MKKISKELIGTSTIPIILSVLSKKESYGYEIIQRIKELSNGQIEWGEGTIYPVLHKLEKKGYITSSWKTSGSGRKRKYYNINIKGEQKLVSEKENWTVIHQLILKLWNIEPNLI Target, a PadR family transcriptional regulator from Bacteroidota:
SSERRKRRLRRKMREYRRRSDEAERRLAASNGDSEADVINQFLANFYGILFLIARAMLRAILRAEEEEEQ Starting binder, a 70-residue minibinder:

A model of the two together, with the target as the first chain:
């Protein structure tokens, strides 16, 4: 259960991060806070989870980065999704929809009689 | 004990079902906010999978008990 939960969370970071960046450019701390807000606190990912994924997405060419001054006046590394990243987001959302339909079918095939 | 494990699994199944259903309701009520939709789709899938795993574990216990009684 615990290891499976960790693996499920790990596979979800890509589409979630890309969806936040598809709305506007953002930096690591802001992304972390936005995910927590959108999930009503159910997802509290930290820097150790987010930054490796951001670096991977940048290396694969789905996002780009630049240094800018935030609203607080601090210099931050901002990330921007590009067209390859938008296409990746679309395919990931399609995969999650297929998984959702499979889950619903499995619930109905073997109903819980507890 | 086996009875304690079954009770724990049934409790987990109810909680996972409840959380998945909540995420489903948020998806159904969505006005197209793609950020929130991705999050709620993940939560629905996450708890849905956990429910299926807990159910499979409970059924394995029940099957093993049935075989011992035969």
């Amino acid at each position: 259960m615990k290891k499976i939960s960790k693996e499920l969370i790990g596979t979800s970071t890509i589409p979630i991060i890309l969806s936040v960046l598809s709305k506007k450019e953002s930096y690591g701390y802001e992304i972390i806070q936005r995910i927590k807000e959108l999930s009503n606190g159910q997802i509290e990912w930290g820097e150790g989870t987010i930054y490796p994924v951001l670096h991977k997405l940048e290396k694969k060419g789905y996002i780009t980065s630049s240094w800018k001054t935030s609203g607080s006046g601090r210099k931050r590394k901002y990330y921007n999704i590009n067209i390859k990243g938008e296409q990746k987001l679309v395919s990931e959302k399609e995969n999650w929809t297929v998984i959702h339909q499979l889950i619903l079918k499995l619930w109905n095939i073997e109903p819980n009689l507890i | 004990s086996s009875e304690r494990r079954k009770r724990r699994l049934r409790r987990k199944m109810r909680e996972y079902r409840r959380r998945s259903d909540e995420a489903e309701r948020r998806l159904a009520a969505s006005n197209g906010d793609s950020e929130a939709d991705v999050i709620n789709q993940f939560l629905a899938n996450f708890y849905g999978i956990l429910f299926l795993i807990a159910r499979a574990m409970l059924r394995a216990i029940l099957r093993a008990e049935e075989e011992e009684e035969q």

All structures and outcomes here are computed: each effect is a structure prediction model's judgement of the interface, and no experiment has confirmed any of them.## Trial 1: I to M at position 49

Q: Is the variant with I to M at position 49 a weaker or stronger partner for the target?

A: Weaker, it appears, and by a large margin, so the starting design stays as the template. I49 sits on the binder's second helix, against the target's L8 and I103. With M there, the model no longer settles on a trustworthy placement for the binder. Both side chains are hydrophobic, so the lost contacts alone don't explain the size of the drop; M's longer, more flexible chain may fit less well.

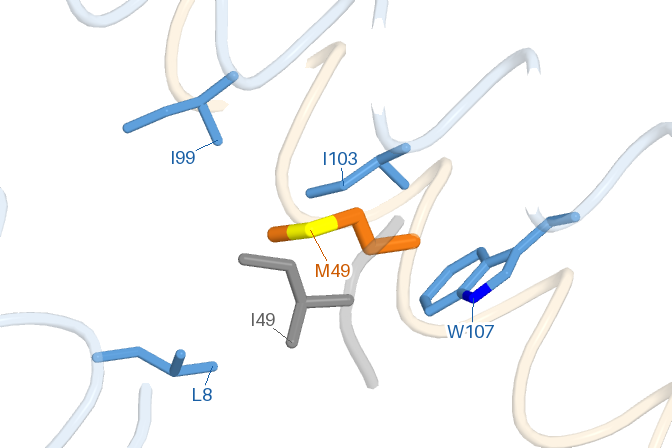
Close-up of I to M at position 49, with the old side chain in gray, the new one in orange and the target's L8, I99, I103 and W107 in blue. Each close-up shows one of several predicted models, with close polar atoms joined by dashes; the text counts only contacts that most of the models share.

## Trial 2: E to I at position 35 and Q to N at position 41

Q: I'm sorry to bother you, but could you say whether E to I at position 35, together with Q to N at position 41, is favourable for binding the target?

A: No, unfavourable: the predicted loss is large, and the template is unchanged. In the template, the binder's E35 forms salt bridges with the target's K23 and R34 and also touches V20 and L38. Q41, further along the same helix, rests against W96 and H100. The variant has no reliable predicted pose. I cannot pair with those positive charges, which may matter here, but the two changes came together and the blame can't be divided.

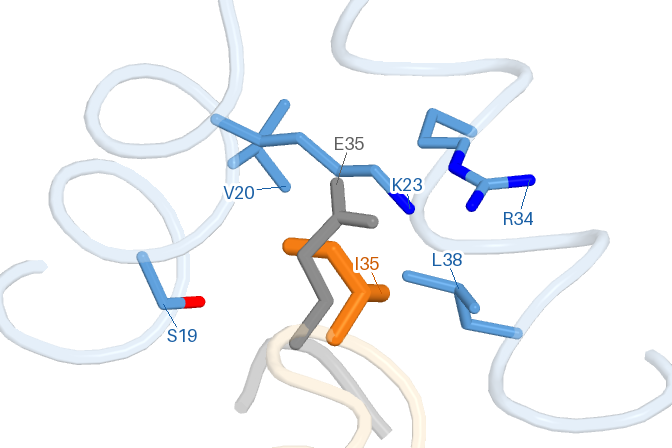
Close-up of E to I at position 35, laid onto the earlier design's pose, with the target's S19, V20, K23, R34 and L38.

## Trial 3: F to Y at position 42

Q: After F to Y at position 42, does the binder bind the target more or less avidly?

A: Less avidly, it seems, and the predicted drop is large; the template stands. F42 is in the middle of the binder's second helix, surrounded by the target's I9, S12, I16, I43 and W96. Y keeps the aromatic ring but adds a polar hydroxyl, and the model loses confidence in the whole arrangement. A likely reason is that this mostly hydrophobic pocket has little use for the extra polar group.

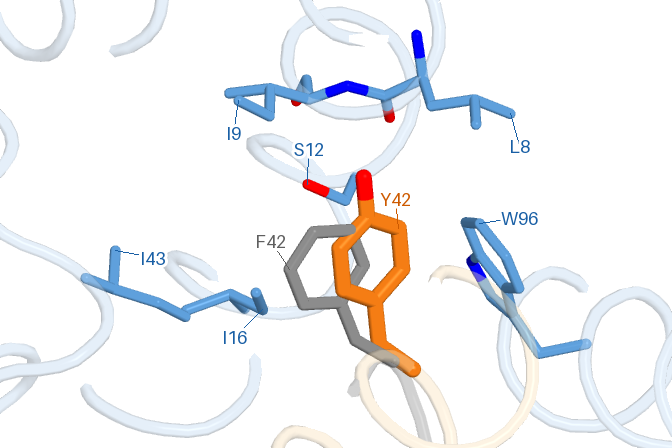
Close-up of F to Y at position 42, laid onto the earlier design's pose, with the target's L8, I9, S12, I16, I43 and W96.

## Trial 4: E to R at position 35 and L to Q at position 43

Q: Hypothetically, would E to R at position 35 plus L to Q at position 43 make this binder worse at binding the target or better?

A: Worse, by a wide predicted margin, so the template is kept. The binder's E35 is the acid that pairs with the target's K23 and R34, while L43 lies against the target's Q42 and I43. Neither contact can be read in the variant, whose pose is not dependable. R would bring positive charge towards positive charge, a plausible cause of trouble, though the polar Q at 43 may contribute as well.

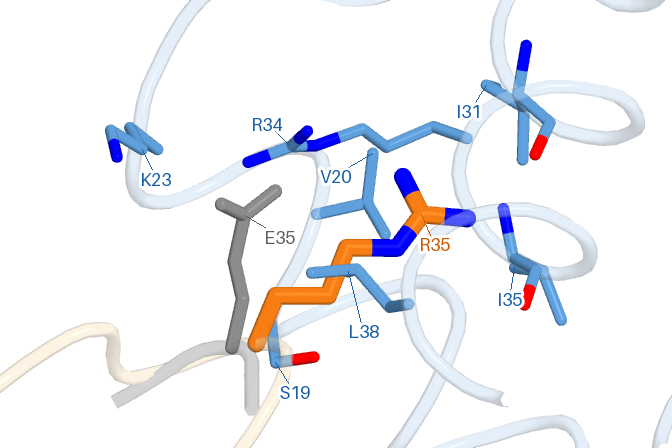
Close-up of E to R at position 35, laid onto the earlier design's pose, with the target's S19, V20, K23, I31, R34, I35 and L38.

## Trial 5: F to Y at position 46

Q: Rate F to Y at position 46 as positive, negative, or null for affinity.

A: Null, most likely; the prediction barely moves, and the template stays. F46 touches the target's S5, L8 and I9. Y46 instead meets I4 and L8, and its side chain hydrogen-bonds to the backbone of S5. Elsewhere, the binder's Y16 and I53 lose contact with the target's M1, and F42 loses I9. The new hydrogen bond may offset those losses.

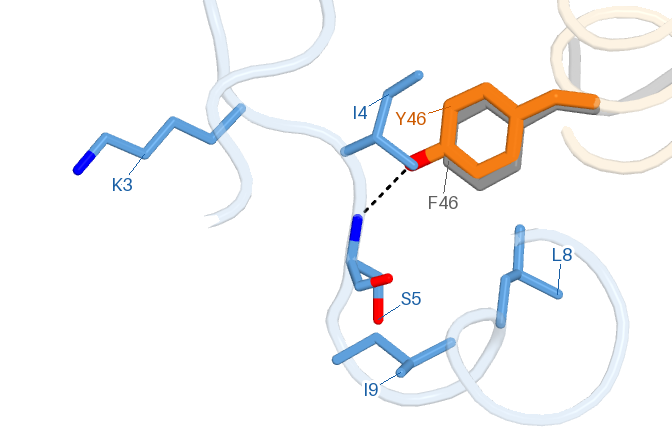
Close-up of F to Y at position 46, with the target's K3, I4, S5, L8 and I9.

## Trial 6: L to S at position 43

Q: Is the variant with L to S at position 43 a weaker or stronger partner for the target?

A: Weaker, it appears, and greatly so; the template does not change. Here position 43 is tested alone. The binder's L43 covers the target's Q42 and I43, and once S replaces it the model offers no pose worth trusting. S is small and polar, so it probably gives up the hydrophobic contact that L makes with the target's I43.

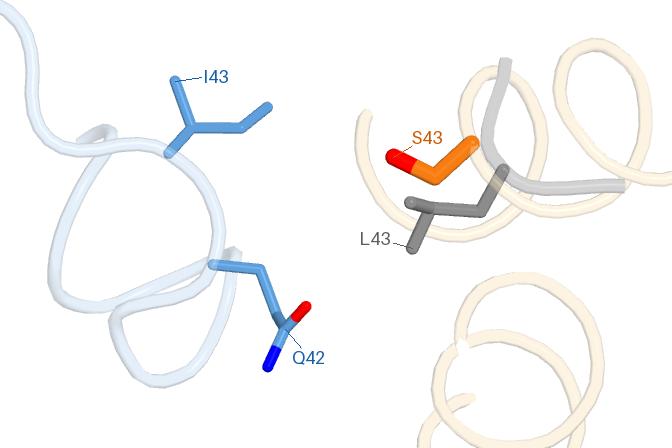
Close-up of L to S at position 43, with the target's Q42 and I43.

## Trial 7: V to L at position 38

Q: I'm sorry to bother you again, but is V to L at position 38 a favourable change for binding the target?

A: No, unfavourable, with a large predicted loss, and the template remains. The binder's V38 nestles against the target's I16, S19 and K93. L is just as hydrophobic but one carbon longer, and the predicted pose becomes unreliable. Since hydrophobicity is preserved, size is the likelier problem: the space around V38 may be too tight for a larger side chain.

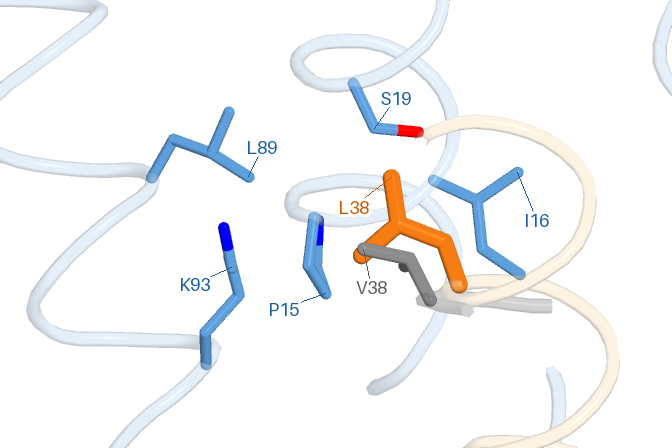
Close-up of V to L at position 38, laid onto the earlier design's pose, with the target's P15, I16, S19, L89 and K93.

## Trial 8: E to D at position 35 and V to Y at position 38

Q: After E to D at position 35 and V to Y at position 38, does the binder bind the target more or less avidly?

A: Less avidly, it seems, again by a large predicted margin, and the template holds. E35 supplies salt bridges to the target's K23 and R34; V38 touches I16, S19 and K93. The variant's pose can't be relied on. D keeps the negative charge on a shorter side chain, while Y is far bulkier than V. Bulk at 38 is a reasonable suspect, but this pair can't show whether D35 alone would be tolerated.

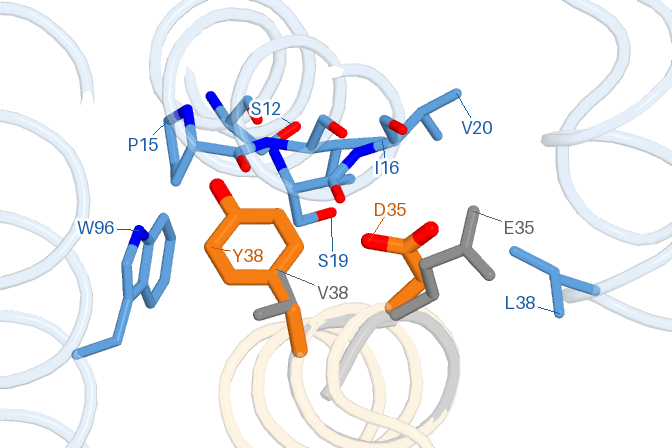
Close-up of E to D at position 35 and V to Y at position 38, laid onto the earlier design's pose, with the target's S12, P15, I16, S19, V20, L38 and W96.

## Trial 9: R to L at position 59

Q: Hypothetically, would R to L at position 59 make this binder worse at binding the target or better?

A: Neither better nor worse, by the prediction, so the template is retained. R59 lies towards the far end of the binder's second helix, where it forms a salt bridge with the target's E110. L59 gives that up and touches the target's L113 instead. One modest contact appears to be traded for another, charge pairing for hydrophobic contact.

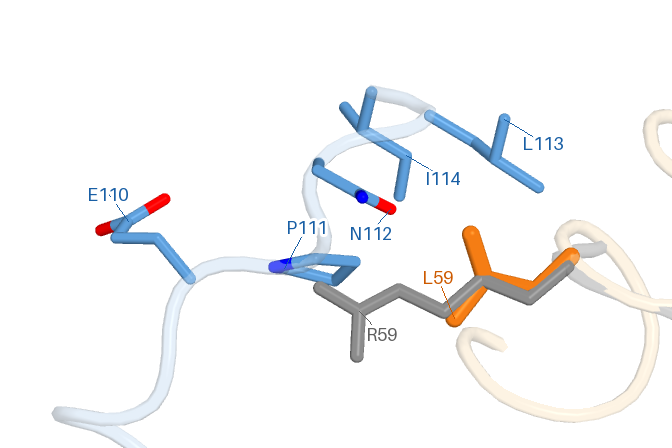
Close-up of R to L at position 59, with the target's E110, P111, N112, L113 and I114.

## Trial 10: Q to L at position 41

Q: Rate Q to L at position 41 as positive, negative, or null for affinity.

A: Positive, most likely: the model predicts a plain improvement, and this variant becomes the template. Q41 rests against the target's W96 and H100; L41 keeps both and adds T97. The binder's F46 gains I4 but loses S5, while Y16 loses M1 and F42 loses I9. The gain probably comes from L being a better hydrophobic match than Q for W96.

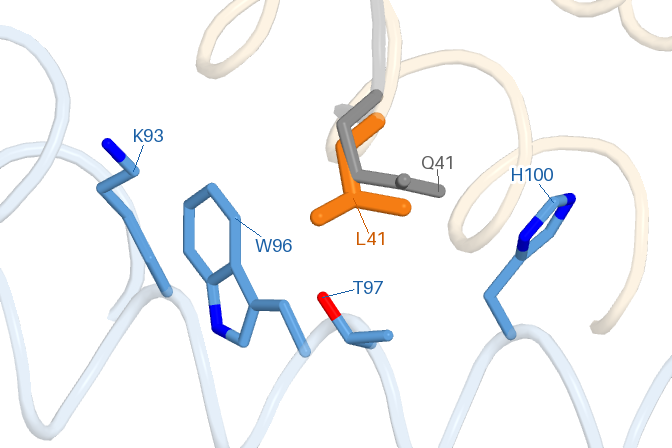
Close-up of Q to L at position 41, with the target's K93, W96, T97 and H100.

## Trial 11: V to S at position 38

Q: Is the variant with V to S at position 38 a weaker or stronger partner for the target than the new template?

A: Weaker, it appears, and by a large margin; the L41 template stays. In it, V38 touches the target's P15, I16, S19 and K93. S38 keeps I16 and hydrogen-bonds to S19, but loses P15 and K93. The binder's S34 gains a hydrogen bond to K93, and F42 loses W96. The small, polar S probably fills this spot less well than V, and the new hydrogen bonds don't make up for it.

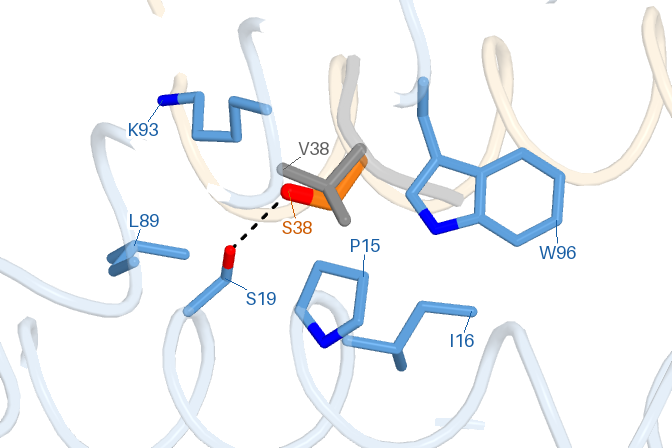
Close-up of V to S at position 38, with the target's P15, I16, S19, L89, K93 and W96.

## Trial 12: R to F at position 55

Q: Sorry to trouble you, but could you say whether R to F at position 55 is a favourable change for binding the target?

A: Neutral, neither favourable nor harmful, as far as the model can tell, and the template is kept. The side chain of R55 hydrogen-bonds to the backbone of the target's L106. F55 can't do that, but it touches L113. Around it, the binder's Y16 gains M1 and R17 gains I114, while S20 loses W107 and I49 loses I103. These gains and losses seem roughly to cancel.

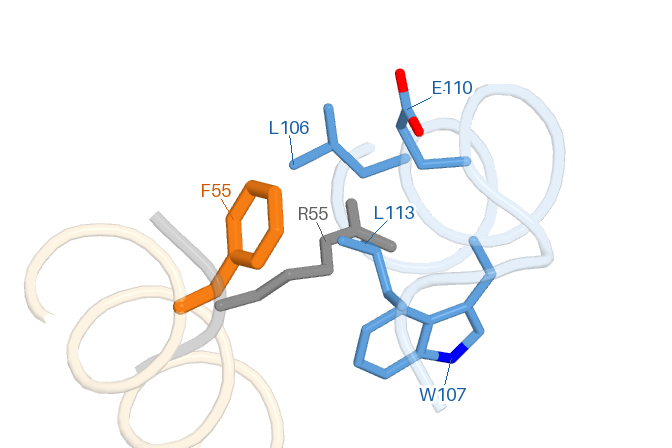
Close-up of R to F at position 55, with the target's L106, W107, E110 and L113.

## Trial 13: G to D at position 48

Q: After G to D at position 48, does the binder bind the target more or less avidly?

A: Less avidly, it seems, with a large predicted loss, so the template carries on. G48 has no side chain and only just reaches the target's I103. With D there, the model can't place the binder with confidence. D adds both bulk and negative charge where the helix runs close to a hydrophobic part of the target, and either could be the cause.

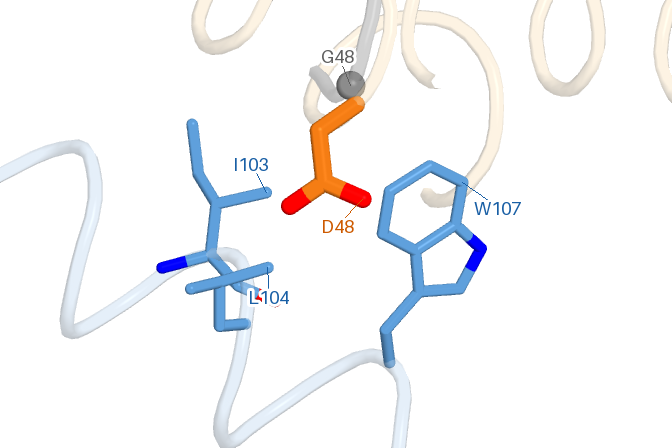
Close-up of G to D at position 48, laid onto the earlier design's pose, with the target's I103, L104 and W107.

## Trial 14: R to D at position 59

Q: Hypothetically, would R to D at position 59 make this binder worse at binding the target or better?

A: Neither, according to the model, and the template is unchanged. R59 forms a salt bridge with the target's E110. D reverses the charge, so that bridge is gone, and D59 touches L113 instead. The binder's R55 also gains a hydrogen bond to the backbone of I109 and contact with P111, which may compensate. As with L at this position, losing the salt bridge has little predicted cost.

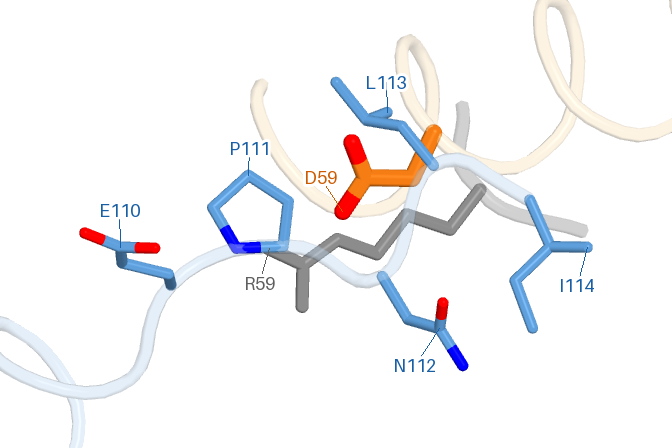
Close-up of R to D at position 59, with the target's E110, P111, N112, L113 and I114.

## Trial 15: L to M at position 41 and L to V at position 43

Q: Rate L to M at position 41 combined with L to V at position 43 as positive, negative, or null for affinity.

A: Negative, most likely: a plain predicted loss, though not a collapse, and the template stays. M41 still meets the target's W96 and H100 but loses T97. V43 only grazes the target's Q42 and I43, where L43 had firm contact with I43. The shorter V probably reaches less well, but with two changes at once neither can be singled out.

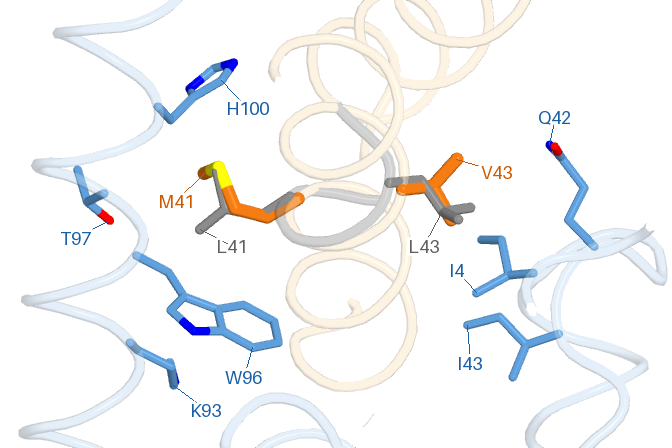
Close-up of L to M at position 41 and L to V at position 43, with the target's I4, Q42, I43, K93, W96, T97 and H100.

## Trial 16: E to L at position 35 and L to N at position 43

Q: Is the variant with E to L at position 35 and L to N at position 43 a weaker or stronger partner for the target?

A: Weaker, it appears, by a large margin, and the template survives. In it, the binder's E35 forms a salt bridge with the target's R34 and touches V20, K23 and L38, while L43 touches I43. The variant yields no pose firm enough to read. L removes the charge at 35 and N puts a polar group at 43; either or both may be responsible.

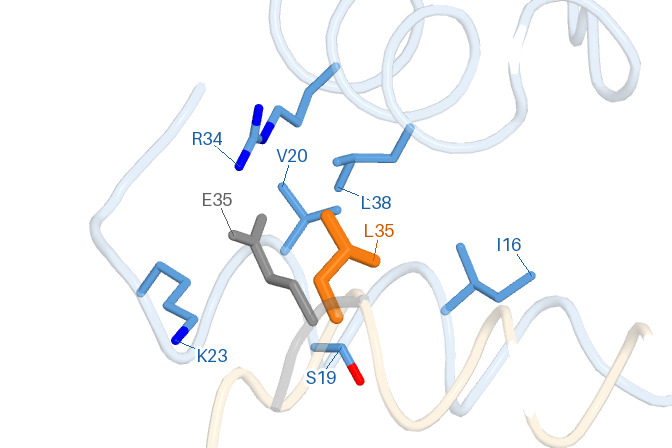
Close-up of E to L at position 35, with the target's I16, S19, V20, K23, R34 and L38.

## Trial 17: S to T at position 34 and N to I at position 45

Q: Might I ask whether S to T at position 34, made together with N to I at position 45, is favourable for binding the target?

A: Yes, favourable: the predicted gain is plain, and this variant becomes the template. N45 hydrogen-bonds to the backbone of the target's W96 and to H100, and touches I99 and I103. I45 gives up the hydrogen bonds but lies against W96, I99, H100 and I103. T34, like S34, makes only slight contact. The binder's unchanged D37 gains a salt bridge with K93. I45 suits its largely hydrophobic neighbours, though the pair was never separated, so the credit is shared.

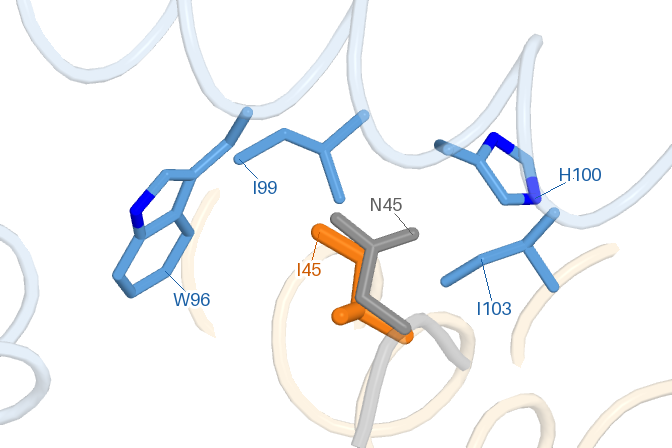
Close-up of N to I at position 45, with the target's W96, I99, H100 and I103.

## Trial 18: R to F at position 55

Q: After R to F at position 55, now made on the newer template, does the binder bind the target more or less avidly?

A: Less avidly, it seems; the predicted loss is plain, and the template stays. The same change looked neutral earlier, but R55 now does more: its side chain hydrogen-bonds to the backbone of the target's L106, W107 and I109, and it touches W107. F55 loses all of that and gains E110 and L113. With more hydrogen bonds to lose, the change probably costs more.

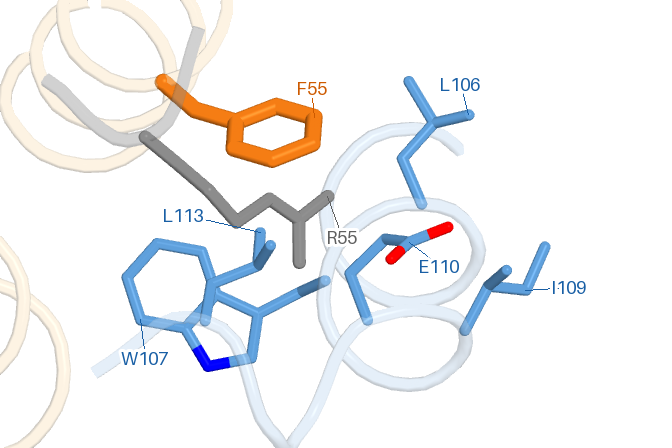
Close-up of R to F at position 55, with the target's L106, W107, I109, E110 and L113.

## Trial 19: E to T at position 24

Q: Hypothetically, would E to T at position 24 make this binder worse at binding the target or better?

A: Neither better nor worse, the model suggests, and the template is kept. E24, on the binder's first helix, touches the target's H100 and hydrogen-bonds to it. T24 does both too, which probably explains the small effect. Elsewhere, the binder's L41 loses T97 and R55 loses its hydrogen bond to the backbone of W107, with no clear predicted penalty.

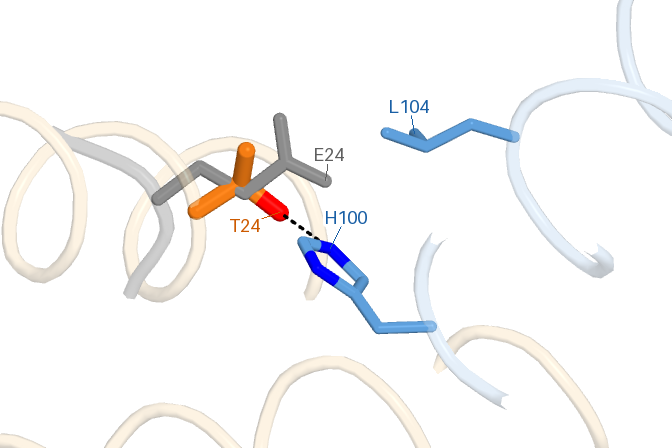
Close-up of E to T at position 24, with the target's H100 and L104.

## The final design

Q: Which design is the overall best?

A: It is the template from trial 17, which carries T34, L41 and I45 and is predicted to be far better than the starting design.

Final binder sequence: SSERRKRRLRRKMREYRRRSDEAERRLAASNGDTEADVINLFLAIFYGILFLIARAMLRAILRAEEEEEQ

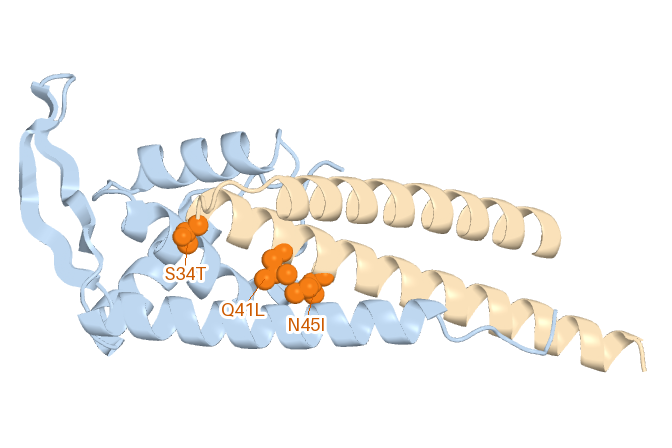
The whole final complex, with the target in pale blue, the binder in pale orange and the side chains that differ from the start as orange spheres.

## What this target wants from a binder

Q: Which positions carry the interface, and what does each need?

A: The binder's second helix does most of the work. The predictions favor hydrophobic side chains along it, matched in size to their surroundings. Position 38 favors V: L and S each fail alone. Position 42 favors F over Y, and position 49 favors I over M. Position 43 favors L; S fails alone, while Q, N and V were tried only alongside other changes. Position 41 favors L over Q, beside the target's W96. I at 45 looks good next to W96, I99 and I103, but it was tested only together with T34.

Charge matters in places. E at 35 faces the target's K23 and R34, and every replacement tried there came with a large predicted loss, though always with a second change. R at 55 is worth keeping once it hydrogen-bonds to the target's backbone around W107.

Q: What should be avoided, and where is there freedom?

A: The predictions disfavor D at 48, where G lets the helix sit close to the target, and polar replacements at 38, 42 and 43. Position 46 accepts Y as well as F, position 59 accepts R, L or D, and position 24 accepts T as well as E, so these are places where changes seem to cost little.